How does a small protein grip a surface where greasy side chains sit right beside charged ones? Burying a nonpolar group is usually favorable, but burying a charge or a backbone carbonyl without a partner has a cost. That is the problem posed by this site on a DUF4258 domain-containing protein from Chloroflexota. All structures here are computer models, and every effect on binding is predicted from them rather than measured.

The target: MGKVISFDESGKFDIYTLRTDVASGKRPLRVTSHAQVEAFKDGLLLADLHYVFEYGEVIEVYPDDQRGLLYSMLPEHNLPAHIVVEDTPREGIIVTAYIPDKGQWTANVRRKGSKGKKR

The starting design, an 86-residue minibinder: MARRRREEELLELRIDAEGLLAYILALQAFVSGRSGSESAREYRRELRKAQRKYKKDFDRLFDFMEENGFEDFEEQADFLRRLLRR

Structure prediction before any mutation:
């Protein structure tokens, strides 16, 4: 995990296969308690997390953890949301969720420098 | 029973009754709200307002639920609804 890469096309995180499996019932999609707490604190609904999973754009990939960061504007106006999804053989997992902070993100998609905040 | 012990521990936190009710309503909105609906905007606004007004109670409830191994908010809501029926 030395270098942050915004778009990794190596095949270590395949959101399309995961979405297909979840939609068909082949793999469940689980939301961790941590993700629910962070979403709740930010005013996101549980349904918002599912929306970002289904329609969001992958904006970063973390291949060592089989995780990707997804972004979407929510449908009801100008509310951006991020989720981190882990891809496992048996399930998809939303491991965190939040409204991106303008102090840490440009245009909701471009990470600024590290400042020690982790979400 | 583990449930009865959790109830006794919650009562010892001295949560304000209005704060507890606001938390339960916020949980219900979180799990039941639909993305993209007009009611979702209203629920988010009311959720944020309640979290600010009852911040101390919400923080205590968050810590309590984490310490007691609740896995998700539906489980929390079920627990709290049963407590209110007593």
């Amino acid at each position: 995990m030395g270098k942050v890469i915004s778009f990794d096309e190596s095949g270590k995180f395949d959101i399309y296969t995961l979405r297909t499996d979840v939609a068909s019932g082949k793999r469940p999609l689980r939301v961790t308690s941590h993700a629910q707490v962070e979403a709740f604190k930010d005013g996101l609904l549980l349904a918002d997390l599912h929306y970002v999973f289904e329609y969001g754009e992958v904006i970063e990939v973390y291949p060592d953890d089989q995780r990707g960061l997804l972004y979407s504007m929510l449908p009801e106006h100008n509310l951006p949301a991020h989720i981190v999804v882990e891809d496992t053989p048996r399930e998809g997992i939303i491991v965190t969720a939040y409204i991106p902070d303008k102090g840490q993100w440009t245009a909701n998609v471009r990470r600024k420098g590290s400042k020690g905040k982790k979400r | 029973m583990a449930r009865r012990r959790r109830e006794e521990e919650l009562l010892e936190l001295r949560i304000d009754a209005e704060g507890l009710l606001a938390y339960i309503l916020a949980l219900q909105a979180f799990v039941s709200g639909r993305s993209g609906s007009e009611s979702a905007r209203e629920y988010r606004r009311e959720l944020r307002k309640a979290q600010r007004k009852y911040k101390k109670d919400f923080d205590r409830l968050f810590d309590f639920m984490e310490e007691n191994g609740f896995e998700d908010f539906e489980e929390q809501a079920d627990f709290l609804r049963r407590l209110l029926r007593r």

The site is mostly helical, with Phe40 and a loop running from Gly43 to Leu45 near the acidic Asp48 and Glu76. Each candidate makes replacements in the binder and is compared with the parent, the best design so far.

We begin with Leu27 to His, Ser35 to Asp and Phe73 to Leu, which confer diminished predicted binding. The binder shifts, and its Asp35 loses the serine's hydrogen bond to target Asp48, plausibly because the acids repel. His27 still touches target Phe40, while Leu73 gives up target Gln36.

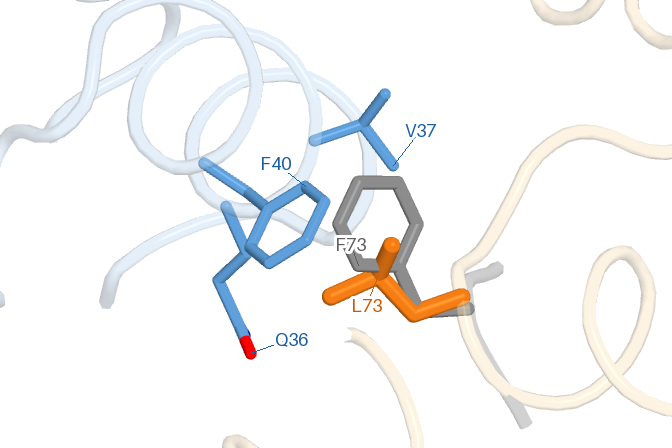
Phe73 to Leu by target Gln36, Val37 and Phe40, with the old side chain gray, the new one orange and the target blue. Each close-up shows one of several predicted models, with close polar atoms joined by dashes; some don't hold up in repeat predictions, and the text doesn't count them.

Calculations indicate that Phe30 to Met with Arg44 to Glu is roughly neutral for complex formation. Met30 keeps part of the ring's contact, including target Leu45 and Leu46, but Glu44 loses the salt bridges to target Asp48 and Glu76. The binder moves and its Arg48 and Arg45 take over those acids, which may compensate. The parent stays.

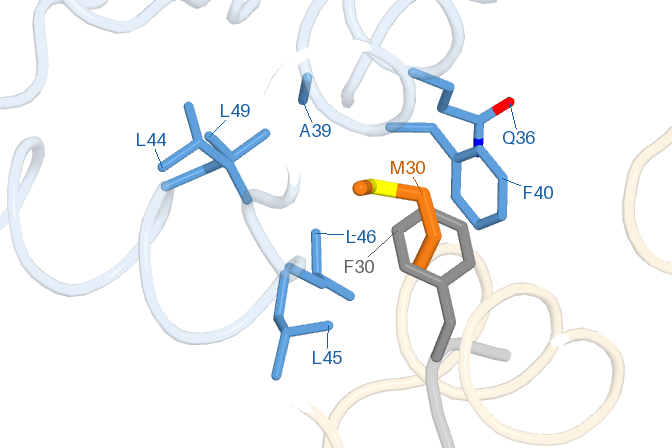
Phe30 to Met by target Gln36, Phe40, Leu45 and Leu46.

For Tyr23 to His with Phe30 to Met, predicted affinity declines sharply. Both original rings lie against target Phe40, and the variant finds no reliable binding position. Met30 was tolerated a moment ago, so His23 or the combination is suspect.

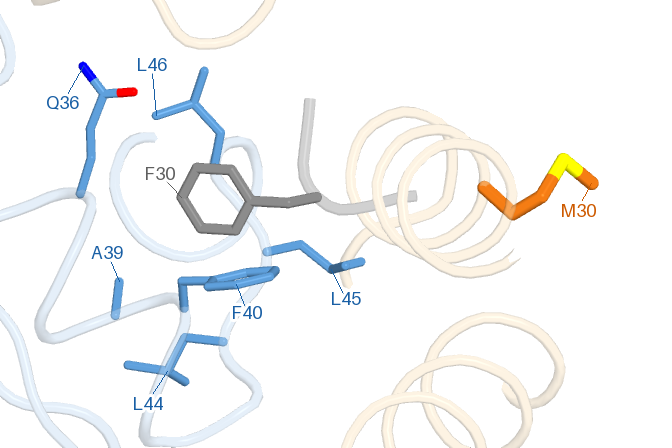
Phe30 to Met, overlaid on the parent's pose by target Phe40 and Leu46.

Arg48 to Trp, Gln51 to Asp and Asp72 to Gln confer much weaker predicted binding, with no dependable docking. In the parent, Arg48 and Asp72 only graze the target, but Gln51 hydrogen-bonds to the backbone of target Phe40. Aspartate is shorter and cannot donate such a bond, a possible cause.

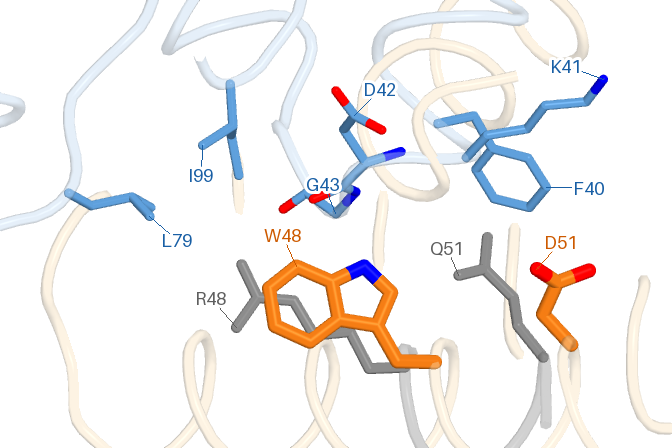
Arg48 to Trp and Gln51 to Asp, overlaid near target Phe40, Lys41 and Asp42.

Arg44 to Phe with Arg48 to Asn strongly disfavors the computed complex, which has no trustworthy arrangement. Phenylalanine cannot pair with target Asp48 and Glu76, and Arg48, which stepped in earlier, is gone too.

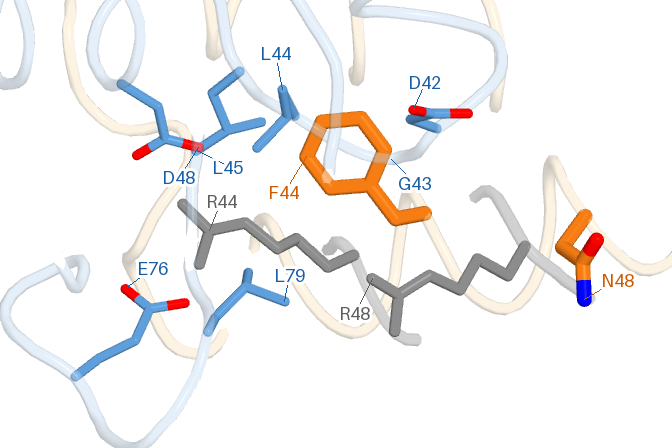
Arg44 to Phe and Arg48 to Asn, overlaid near target Asp48 and Glu76.

With Gly33 to Val, Arg34 to Pro and Leu47 to Asn, predicted affinity improves greatly. Val33 packs against target Leu45, which glycine only brushed, and Pro34 stays peripheral, perhaps stiffening the loop. Asn47 trades packing on target Phe40 for a hydrogen bond to its backbone. The binder's unchanged Tyr43 also engages target Leu44. The credit cannot be divided, and all three replacements enter the new parent.

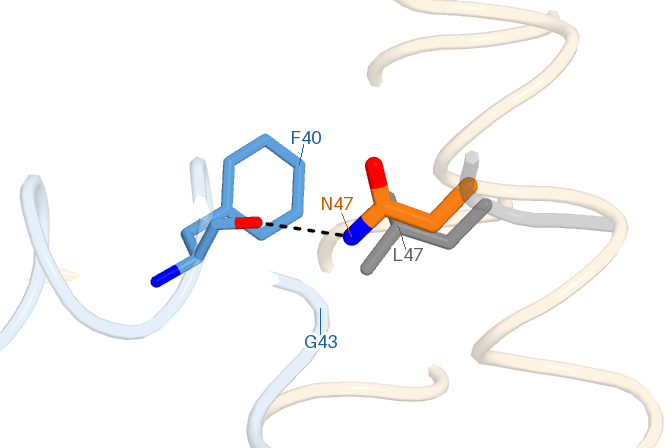
Leu47 to Asn by target Phe40 and Gly43.

Against this parent, Phe62 to Tyr with Phe73 to Gly confers essentially no change in predicted binding. Tyr62 still rests on target Phe40 and Lys41. Gly73 gives up all the ring's packing but keeps the backbone hydrogen bond to target Gln36, so that ring appears dispensable here.

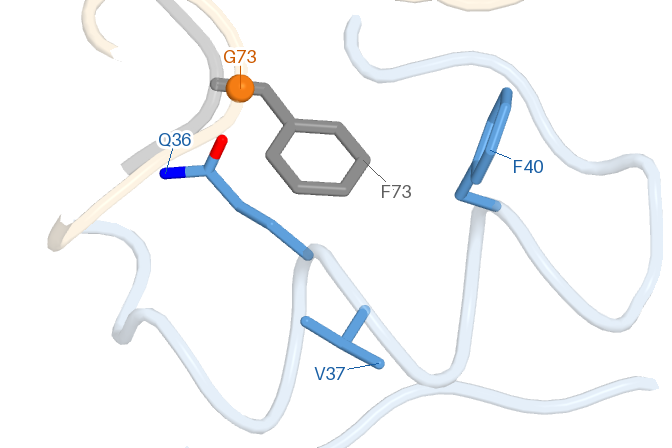
Phe73 to Gly by target Gln36, Val37 and Phe40.

Calculations indicate that Phe30 to Leu with Gln51 to Tyr strongly disfavors complex formation. Phe30 spans the target from Gln36 to Leu46 and bonds backbone to backbone with the latter, whereas Leu30 reaches only Leu45. Tyr51 packs on target Phe40 and Lys41 but loses the glutamine's hydrogen bond. Either loss could matter.

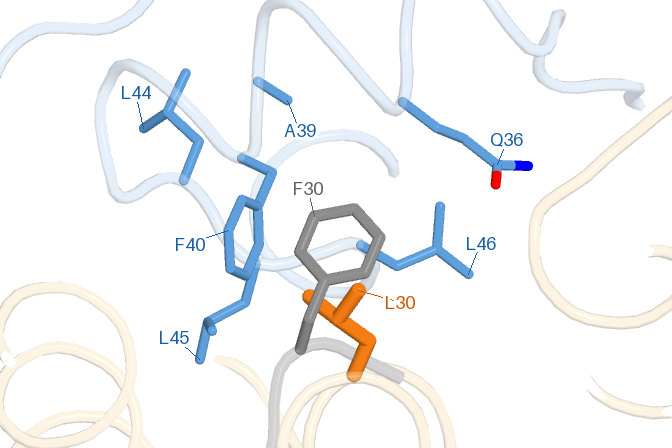
Phe30 to Leu by target Phe40, Leu45 and Leu46.

For Tyr23 to Leu with Phe62 to Gln, predicted affinity holds steady. Tyr23 now only skims target Phe40, so leucine has little to lose. Gln62 lets go of target Phe40 and Lys41, but binder Phe58 picks up the lysine, which may offset that.

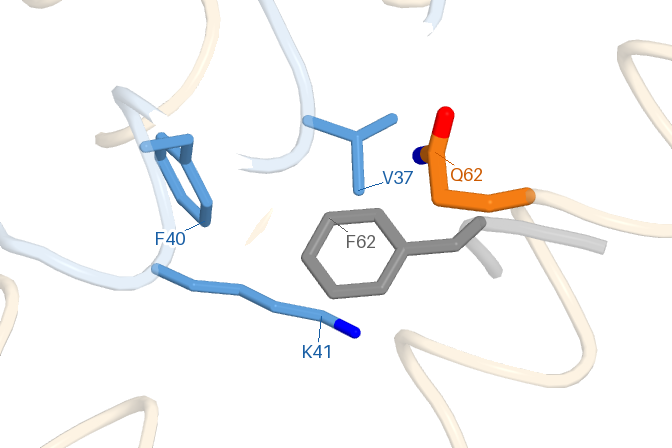
Phe62 to Gln by target Val37, Phe40 and Lys41.

Ala26 to Gly, Ala40 to Gly and Tyr43 to Phe leave predicted binding about the same. Both glycines make only glancing contact. Phe43 loses the hydrogen bond to the backbone of target Leu44 but packs on target Phe40, Gly43 and Leu45, suggesting that the ring matters more than the hydroxyl. Binder Arg44 also loses its salt bridges, at no evident net cost.

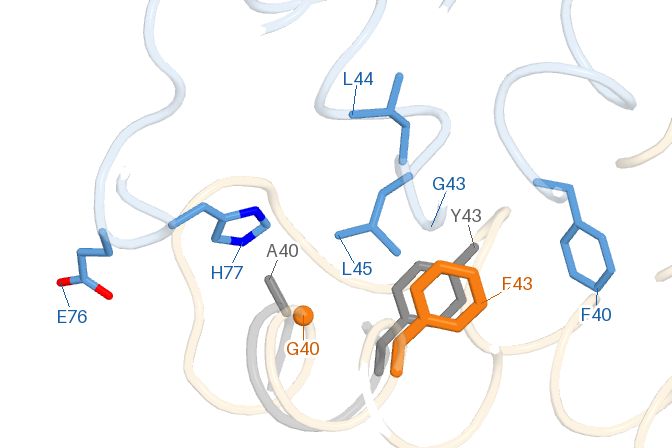
Tyr43 to Phe and Ala40 to Gly near target Phe40, Leu44 and Leu45.

Phe30 to Arg with Glu74 to Pro heavily disfavors the modelled complex, and no convincing binding mode emerges. Arginine would bring a charge into a largely nonpolar patch. Glu74 hardly touches the target, though proline could disturb its helix.

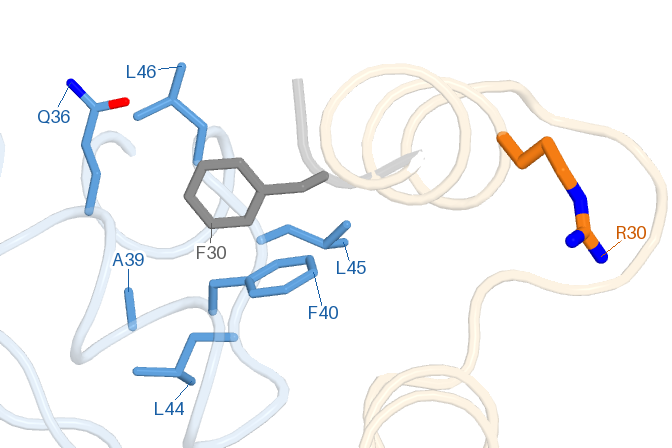
Phe30 to Arg, overlaid by target Ala39, Phe40 and Leu46.

For Arg44 to Tyr with Gln51 to Phe, predicted affinity falls steeply, and the binder's placement is uncertain. Bulky rings replace side chains that hydrogen-bond to the backbone of target Gly43 and Phe40, respectively, and may fit those polar spots poorly.

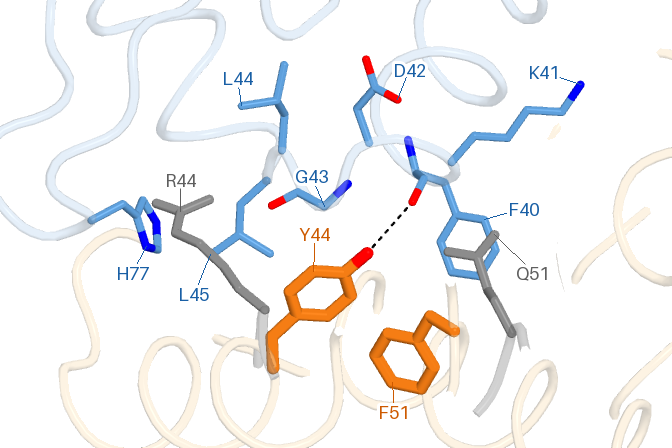
Arg44 to Tyr and Gln51 to Phe near target Phe40, Lys41 and Gly43.

Tyr43 to Glu with Gln51 to Pro confers greatly diminished predicted binding. Glu43 abandons the target's Gly43 to Leu45 loop, while Pro51 loses the bond to target Phe40 and may kink its own helix. The binder shifts, and its Val33 and Ser35 lose contacts too.

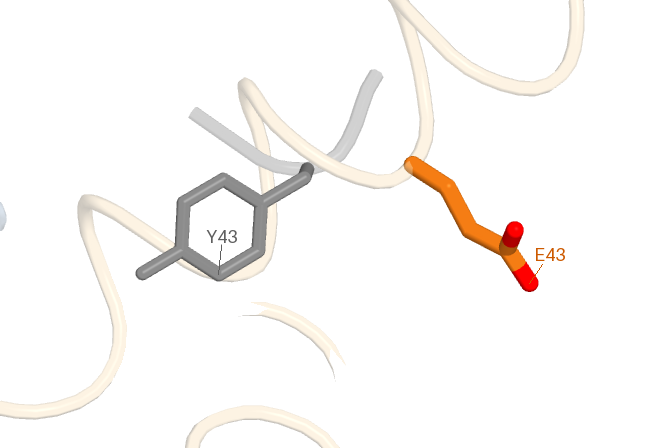
Tyr43 to Glu, with no target residue near enough to draw.

Calculations find Arg41 to Ile with Asn47 to Leu about neutral. Ile41 packs on target Glu76, which arginine only brushed, and Leu47 swaps the backbone hydrogen bond at target Phe40 for packing again. This hints that Asn47 alone does not explain the earlier gain.

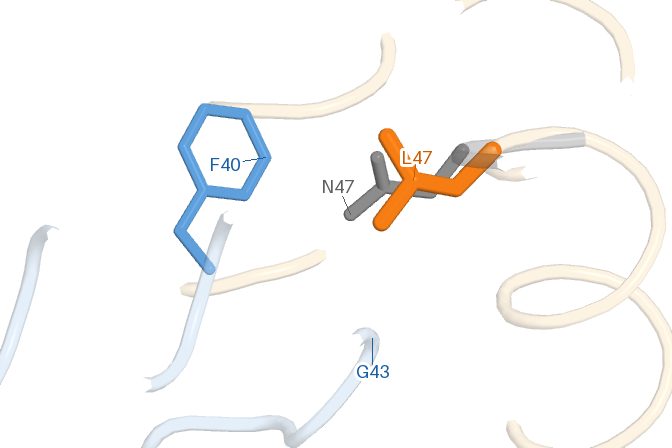
Asn47 to Leu by target Phe40 and Gly43.

With Arg44 to Lys and Phe73 to Met, predicted affinity declines. Met73 preserves the ring's contacts, and Lys44 keeps the salt bridges to target Asp48 and Glu76. However, the lysine misses the hydrogen bond to target Gly43, and binder Tyr43 lets go of target Gly43 and Leu44. Charge alone seems insufficient to preserve the fit.

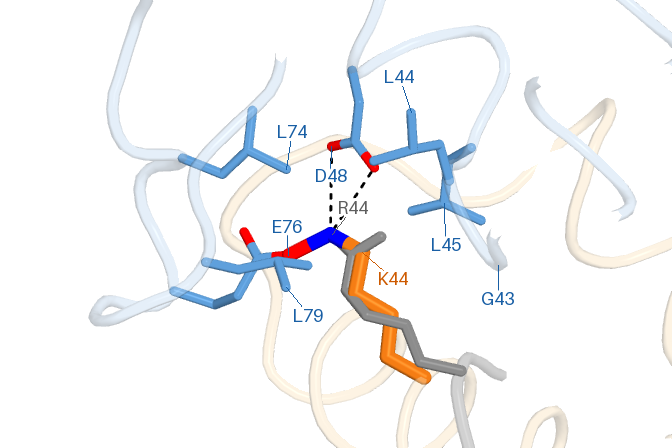
Arg44 to Lys by target Gly43, Asp48 and Glu76.

Phe30 to Tyr with Val33 to Trp confers far weaker predicted binding. Tyr30 keeps most of the ring's contacts and adds a hydrogen bond to target Gln36, but Trp33 loses valine's packing on target Leu45. Binder Tyr43 loses target Leu44 as well, so the added bulk may unsettle the neighborhood.

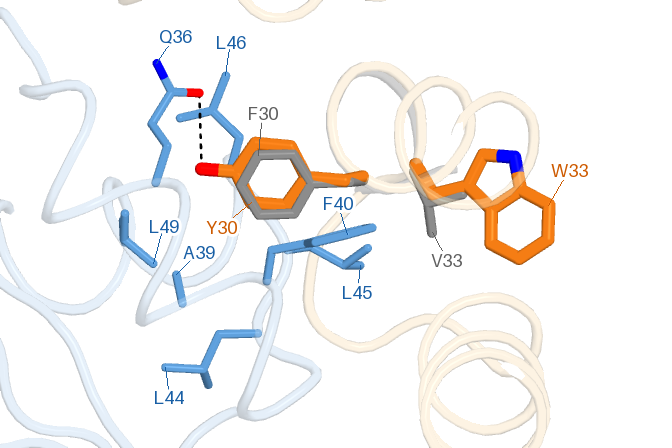
Phe30 to Tyr and Val33 to Trp near target Gln36, Leu45 and Leu46.

Tyr23 to Trp with Glu74 to Asp is computed to be roughly neutral. Trp23 makes no lasting contact, and Asp74, like the glutamate, only skims target Gln36. Both seem to lie at the margin of this interface.

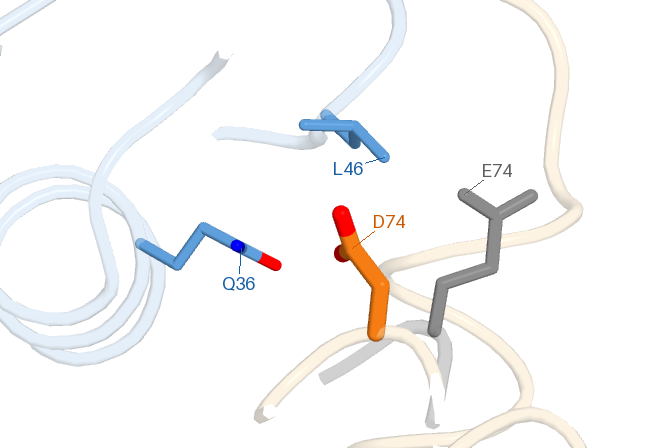
Glu74 to Asp near target Gln36 and Leu46.

For Val33 to Ile with Tyr43 to Leu, predicted affinity drops sharply. Ile33 still packs on target Leu45, but Leu43 loses the tyrosine's whole hold on the target loop, and binder Arg44 and Asn47 lose polar contacts. Since Phe43 was tolerated, the missing ring is the likelier cause.

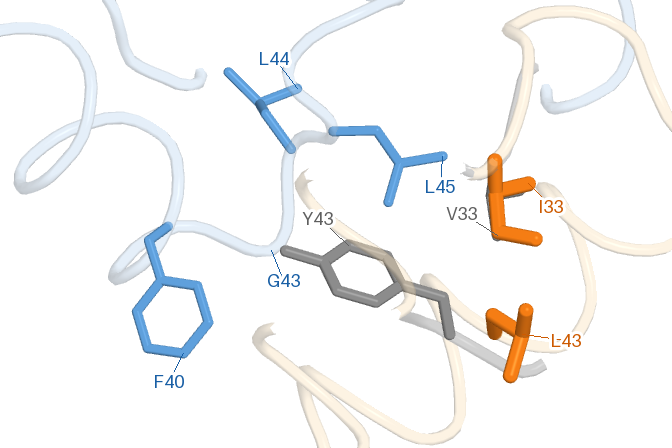
Tyr43 to Leu and Val33 to Ile near target Gly43, Leu44 and Leu45.

Glu9 to Ile with Leu27 to Ile confers improved predicted binding. Ile27 packs on target Phe40, which the parent's leucine only grazed, and binder Tyr43 joins it there. Binder Phe62 and Met65 gain contacts with target Val37 and Ser33, respectively. Position 9 makes no steady contact before or after, so any contribution from it is presumably indirect. Both replacements are kept.

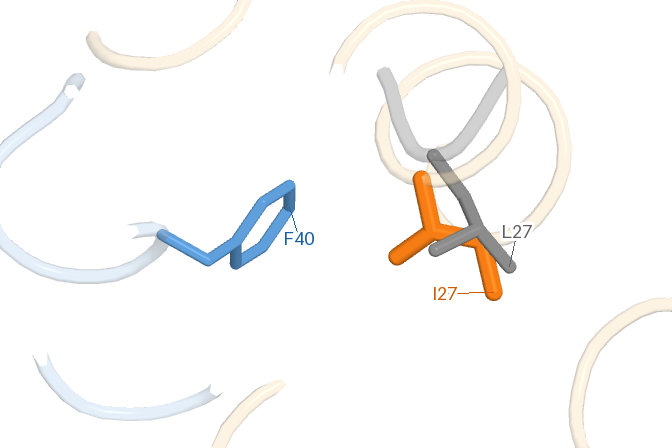
Leu27 to Ile by target Phe40.

That candidate is the best overall, with a confidently modelled interface and far better predicted binding than the start. It carries Ile9, Ile27, Val33, Pro34 and Asn47.

Its sequence: MARRRREEILLELRIDAEGLLAYILAIQAFVSVPSGSESAREYRRENRKAQRKYKKDFDRLFDFMEENGFEDFEEQADFLRRLLRR

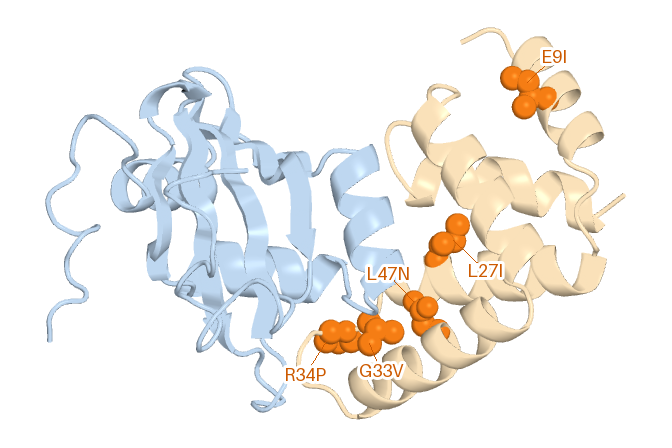
The final complex, target pale blue and binder pale orange, with changed side chains as orange spheres.

So what does this target want? The predictions favor a nonpolar collar around its Phe40, including Ile27 and Phe30 from the binder, with Phe30 also reaching target Leu46. Along the target's Gly43 to Leu45 loop, they favor an aromatic ring at binder position 43 and a compact nonpolar residue at 33. For polar contacts, they favor binder Gln51 against the backbone of target Phe40, Ser35 at target Asp48, and Arg44 beside target Gly43, Asp48 and Glu76, although those salt bridges are not always needed. Binder positions 47, 62 and 73 touch the target but tolerate some very different side chains.

Since replacements came in groups, the warnings are provisional. The predictions argue against Leu, Arg or Tyr at binder position 30, an acid at 35, losing the ring at 43, putting a ring at 44, and replacing Gln51.